Biochemist: A cysteine sits between an isoleucine and a leucine along one helix of this site. What protein is it in, and what faces it?

Structural biologist: The target is the nicotinamide-nucleotide amidohydrolase PncC from Planctomycetaceae, and facing it is a 63-residue minibinder. Structures and outcomes are all computed rather than measured, with each change judged by how a structure prediction model scores the interface.

Biochemist: The target sequence is: MLPEFLIQAATQVKGALTRQGQRLVLAESCTGGLVANLLTSLPGISEYFCGSAVVYRWDTKMKWLGVKPETLEEYTDVSIETACEMALGVLRQTPEASVAASITGHLGPDAPQQQDGVICIAVAMRTVPGFDSPPELFTVKTFQCDALMEEMPLDIQTGADFTLRQHRQLAAARQMLNLILSALEPSA

The binder starts as: MRQYLIFDPVDDRWHTVEVDDDGSMSEKDRRIFERLREKRREVLGEPLDIDDLDDAVNTVRVD

Computed backbone of the complex, before any changes:
Amino acid sequence: MLPEFLIQAATQVKGALTRQGQRLVLAESCTGGLVANLLTSLPGISEYFCGSAVVYRWDTKMKWLGVKPETLEEYTDVSIETACEMALGVLRQTPEASVAASITGHLGPDAPQQQDGVICIAVAMRTVPGFDSPPELFTVKTFQCDALMEEMPLDIQTGADFTLRQHRQLAAARQMLNLILSALEPSA
Amino acid sequence: MRQYLIFDPVDDRWHTVEVDDDGSMSEKDRRIFERLREKRREVLGEPLDIDDLDDAVNTVRVD
Repeated sequence: MLPEFLIQAATQVKGALTRQGQRLVLAESCTGGLVANLLTSLPGISEYFCGSAVVYRWDTKMKWLGVKPETLEEYTDVSIETACEMALGVLRQTPEASVAASITGHLGPDAPQQQDGVICIAVAMRTVPGFDSPPELFTVKTFQCDALMEEMPLDIQTGADFTLRQHRQLAAARQMLNLILSALEPSA
Repeated sequence: MRQYLIFDPVDDRWHTVEVDDDGSMSEKDRRIFERLREKRREVLGEPLDIDDLDDAVNTVRVD
């Protein structure tokens, strides 16, 4: 069963896509396709959601999305630089889309302390769908899942049904949806 | 200190560039900034000013 607060966040994104006539494509790493799952649970989404590339390892980031090996070597797979290339790459590969978002991160719990729970999310856009309208980076941000988890509903925060890694994944999926929404409707 | 993701037209990659409060940058970051500045001069006829980074094309503030 998908948590209601996540369904609500996905519903807001669908609403924004509908109002603006835009189509969304995703590049997911640490969320494993959860954001795509949330969106595809909504009736009528097929007009506004193109798909998601789940690029969990370096090789799929490089081969599917064109993430550069130099970027992965210099900044690692959990970085705003890698998130940027993921979002631009998935948008380039999806001519019918006008908006892309990407997420990469360490959900842990065994990552080094400064990296444990860190996620990076990027949003890229193009003015007109198609091969002649190059993708442009719109925003990119770093978040700490532990702080995001404090903003989740209290019953989710205190629920015994999820591990720390799973709680972080829920928070990450919500934040990806929230950043997409903010990018689609910046003054709302 | 401000942080930006800046497109380097030489390697076609985006790099984090840090700008101190007085406008100074490390030597590596300054080279990336100068390469984008020169490209903008070629394309638009106007050099990129460090004070315009929040609003410039091919830059994104990341804090």

How does L5A, in the binder's first strand, fare?

Structural biologist: It is level with the start by the score and is not kept. Leucine lies against target I80, E81 and C84, whereas alanine only grazes V140. Binder T16 now reaches I80 and binder V62 makes a backbone hydrogen bond to K141, which may compensate. The salt bridge from binder K28 to target E74 disappears.

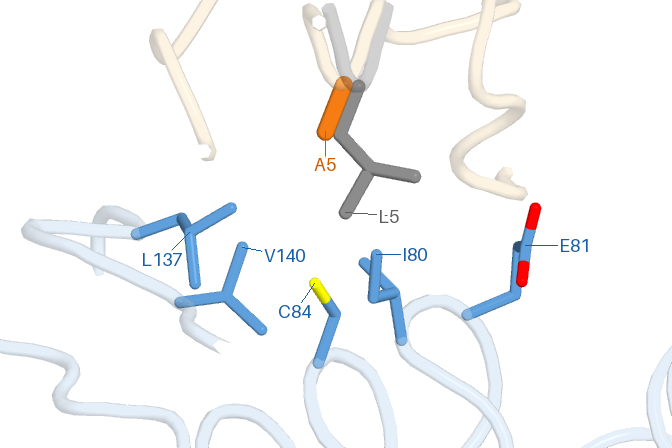
L5A near target I80, E81, C84, L137 and V140, with the old side chain gray, the new one orange and target residues blue. Here and below, any dashes link polar atoms that lie close in one sampled model; the description keeps to bonds found in a majority of the models.

Biochemist: What about R13N/K28V?

Structural biologist: That variant is far inferior by the score. Binder R13, in the second strand, rests against target K68 and E70 and forms a salt bridge with E74, as does K28 from the first helix. Both positive charges go, and the model cannot place the binder reliably. Leaving E74 without a partner is a plausible cause.

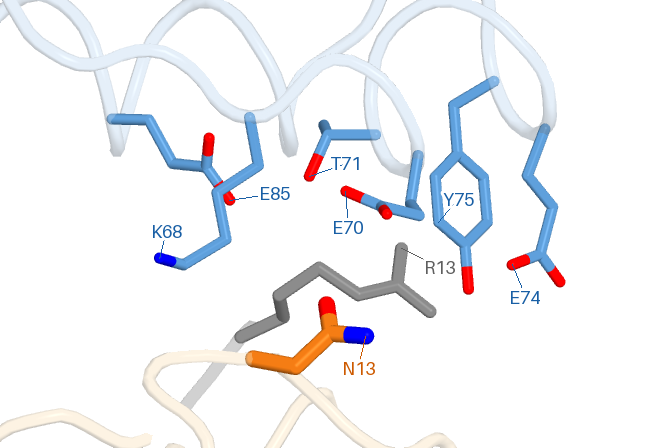
R13N beside target K68, E70, E74 and Y75.

Biochemist: And R13S/R61K?

Structural biologist: Again far inferior, with no dependable placement. Binder R61, in the third strand, has no regular target contact, and lysine preserves its charge. Suspicion therefore falls on serine, which is neutral and too short to replace arginine's reach to target E74.

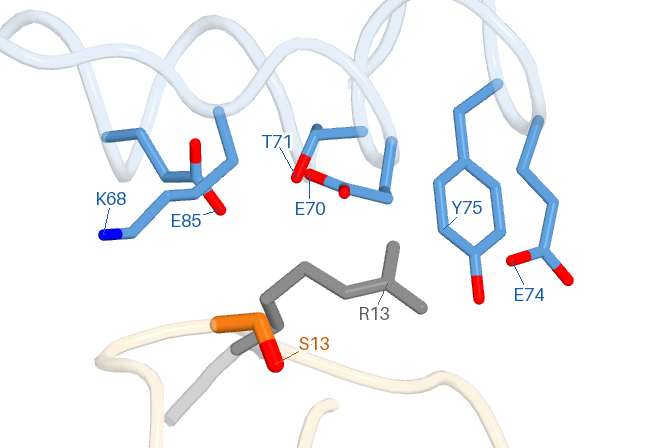
R13S with target K68, E70, E74 and Y75.

Biochemist: What does M25L do?

Structural biologist: The score hardly moves, so the start remains the current lead. Neither side chain at this loop position engages the target. Elsewhere, gains include a salt bridge from binder D12 to target K68, while binder T16 loses its backbone bond to E81 and K28 its salt bridge.

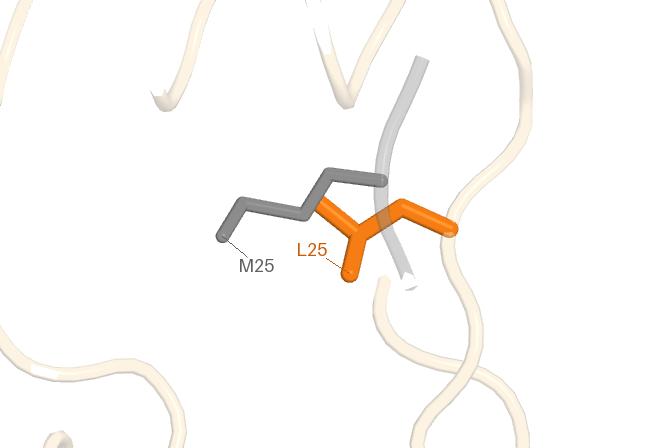
M25L, with no target residue near enough to draw.

Biochemist: How about D12E/R13L?

Structural biologist: By the score, it is far inferior. In the binder's second strand, E12 keeps the backbone hydrogen bond to target K68 and adds a salt bridge. L13 still lies against K68 and E70 but cannot pair with E74. That suggests bulk cannot replace arginine's charge, although the two changes are not separated.

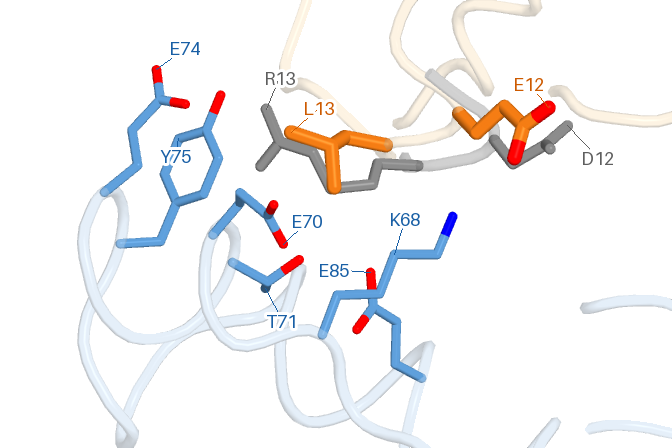
D12E/R13L near target K68, E70, E74 and Y75.

Biochemist: And R13T/K28L?

Structural biologist: This pair is also far inferior, and the binder's position becomes uncertain. Neither threonine nor leucine can make the original salt bridges to target E74. Since K28's bridge vanishes in other variants without penalty, R13 is probably the greater loss.

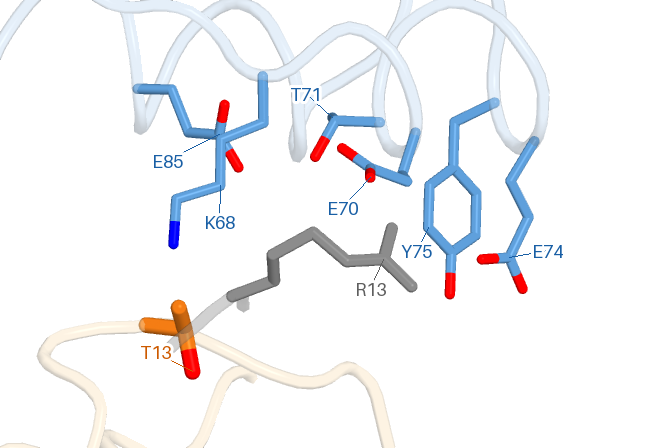
R13T, laid onto the earlier design's pose, with target K68, E70, E74 and Y75.

Biochemist: What happens with D63N, at the binder's C-terminus?

Structural biologist: It is superior by the score and becomes the current lead. Neither residue holds a contact with the target. Next door, binder V62 gains a backbone hydrogen bond to target K141 and gives up V140, which binder L5 now touches. Removing a negative charge may help the tail settle beside the target strand.

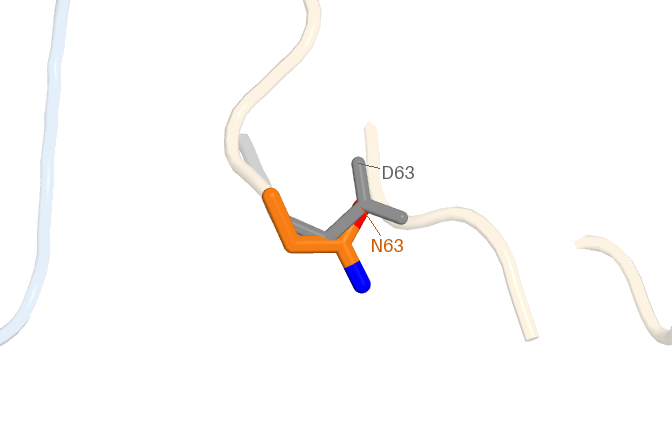
D63N, with no target residue within drawing range.

Biochemist: And T16S/E42R on top of that?

Structural biologist: The result is superior, and both changes carry forward. In the second strand, serine keeps both of threonine's hydrogen bonds to target E81, one involving the backbone, so the methyl group seems dispensable. Position 42, in the first helix, stays clear of the target. Binder V62 regains V140, while D12's backbone bond and K28's salt bridge lapse. These contacts do not show which change helps.

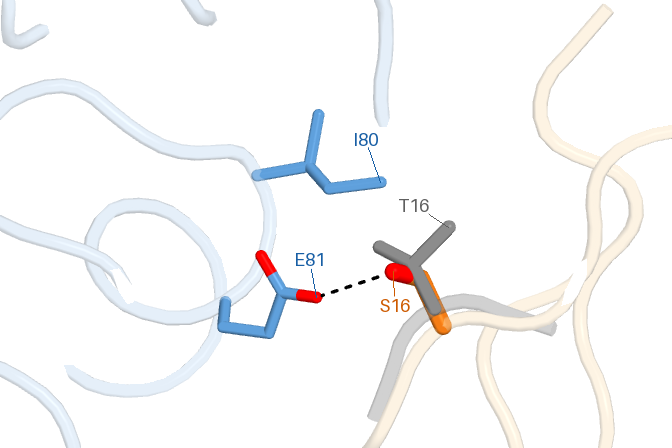
T16S beside target I80 and E81.

Biochemist: What of L5A/H15A?

Structural biologist: It scores as inferior to the current lead. Binder L5 here covers target I80, E81, C84, L137 and V140, and H15, in the second strand, hydrogen-bonds to Y75. The alanines only brush the surface, and binder R13 slips off K68 and E70, despite added backbone bonds to K68 and K28's restored bridge. L5A alone was neutral in the starting design, so losing histidine, or both side chains together, may be the cost.

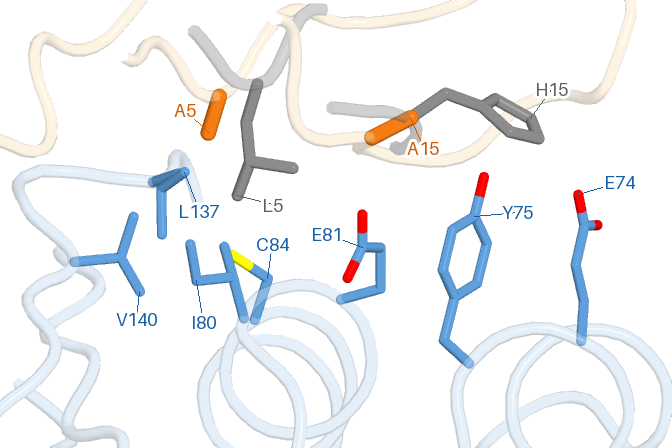
L5A/H15A with target Y75, I80, E81, C84, L137 and V140.

Biochemist: How does D12K/V60A come out?

Structural biologist: Far inferior by the score, without a trustworthy binding arrangement. Binder D12 only skims target K68, but lysine there would bring like charges together. Binder V60, in the third strand, sits against L137 and T139, and alanine would cover less of them. Either could be responsible.

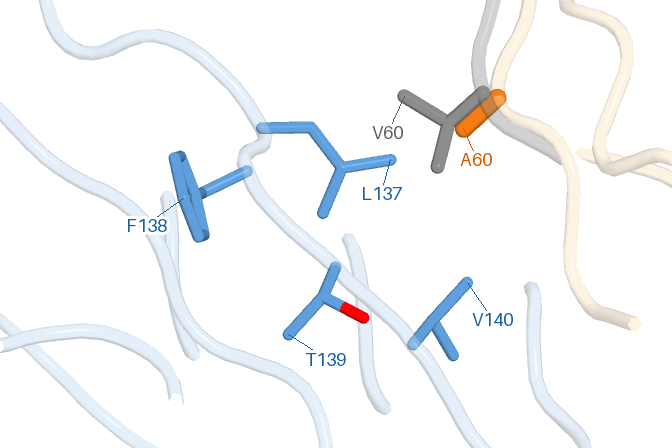
V60A, laid onto the earlier design's pose, with target L137, F138, T139 and V140.

Biochemist: And L5W/R13H?

Structural biologist: The score rates it far inferior, and no convincing complex emerges. Tryptophan may crowd leucine's space among target I80, C84 and V140. Histidine, shorter and mostly neutral, is a poor substitute for R13, which in the current lead bonds to T71 as well as E74.

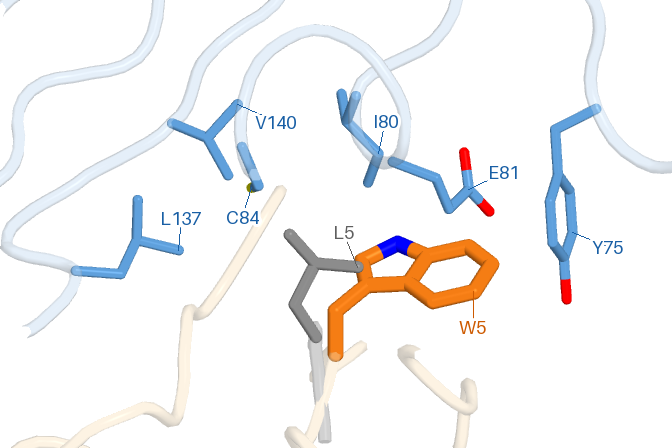
L5W among target I80, E81, C84, L137 and V140.

Biochemist: What about D12A/V62I?

Structural biologist: That one is far inferior too. Binder A12 makes a backbone bond to target K68 but has no charge to attract it. In the tail, I62 retains I80 and the K141 backbone bond yet loses V140. Binder K28 even gains bonds to E74 and Y75, so the contacts explain little of so large a drop.

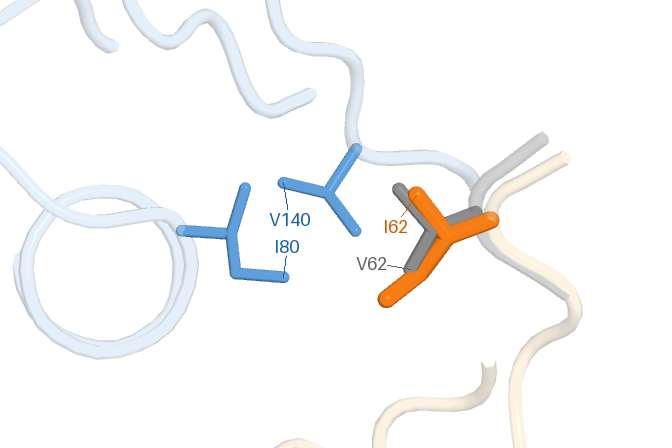
V62I next to target I80 and V140.

Biochemist: And K39N/E46V?

Structural biologist: The score finds it superior, making it the current lead. Binder position 39 is in the first helix and 46 in a loop, and neither engages the target before or after. Any benefit is presumably indirect, and the contacts do not account for it.

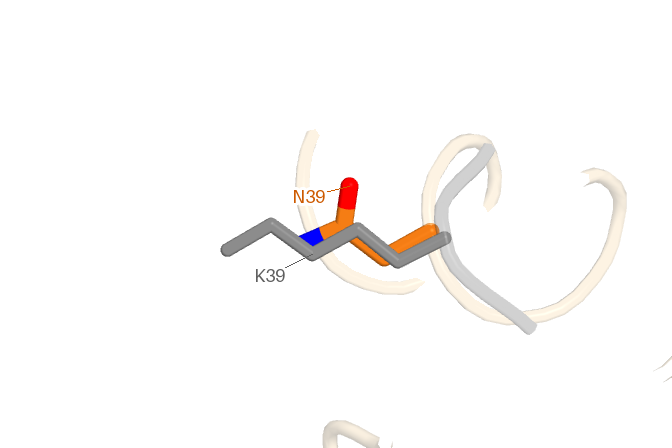
K39N, with no target residue close enough to show.

Biochemist: What does S16N give?

Structural biologist: A far inferior variant, which the model cannot dock with any certainty. Binder S16 nestles against target I80 and makes two hydrogen bonds to E81. Serine and threonine both present a hydroxyl close to the backbone, and asparagine's longer amide probably cannot match that geometry.

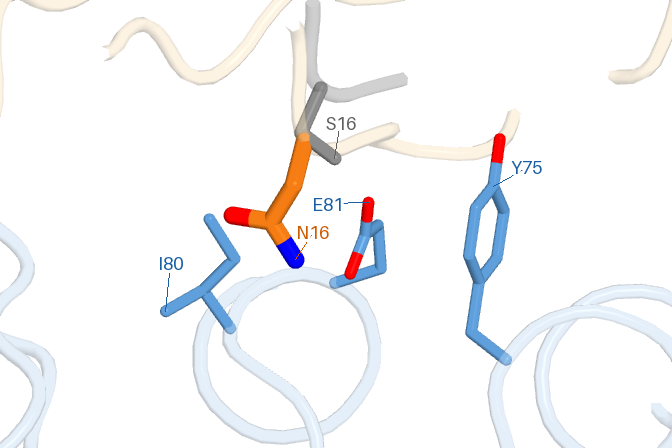
S16N, laid onto the earlier design's pose, with target Y75, I80 and E81.

Biochemist: And W14N?

Structural biologist: It ranks far inferior by the score. Binder W14, in the second strand, spreads its ring over target C84, L88 and L137. Asparagine makes no lasting contact, and the binder moves to a different position. A small polar side chain apparently cannot anchor it on that hydrophobic patch.

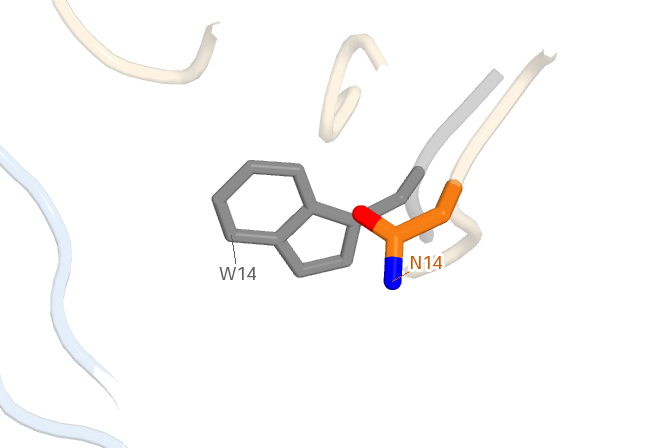
W14N, with the old binder laid onto the new pose and no target residue near enough to draw.

Biochemist: Which design is best overall?

Structural biologist: The one carrying T16S/K39N/E42R/E46V/D63N, which is far superior to the start by the score and has a confidently predicted interface. Its sequence is: MRQYLIFDPVDDRWHSVEVDDDGSMSEKDRRIFERLRENRRRVLGVPLDIDDLDDAVNTVRVN

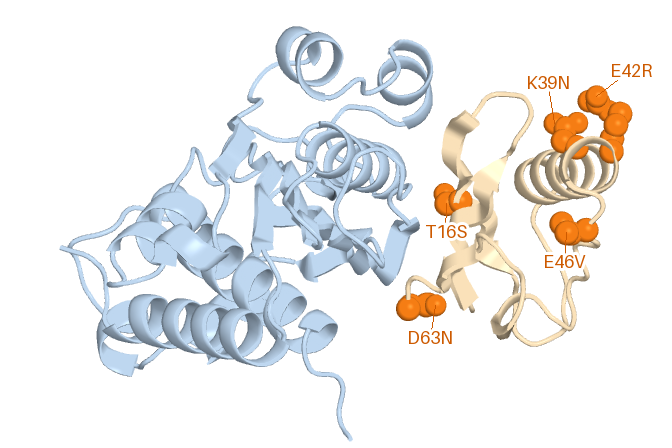
The final complex, with the target pale blue, the binder pale orange and side chains that differ from the start as orange spheres.

Biochemist: So what does this target want from a binder?

Structural biologist: The predictions favor an interface built around the binder's second strand. Single changes support a large hydrophobic ring at 14, over target C84, L88 and L137, and a small hydroxyl residue at 16, facing E81. Asparagine suits neither. Paired changes point to arginine at 13 for target E74, since every variant replacing it is far inferior, and more tentatively to histidine at 15 for Y75 and an acid at 12 for K68.

Around that strand, the predictions favor modest aliphatic side chains: binder L5 against target I80 and C84, V60 against L137, and V62 against I80 and V140, with asparagine preferred to aspartate at 63. Be wary of enlarging 5 or 62, shrinking 60, or placing a positive charge at 12, though each of those warnings rests on a paired change.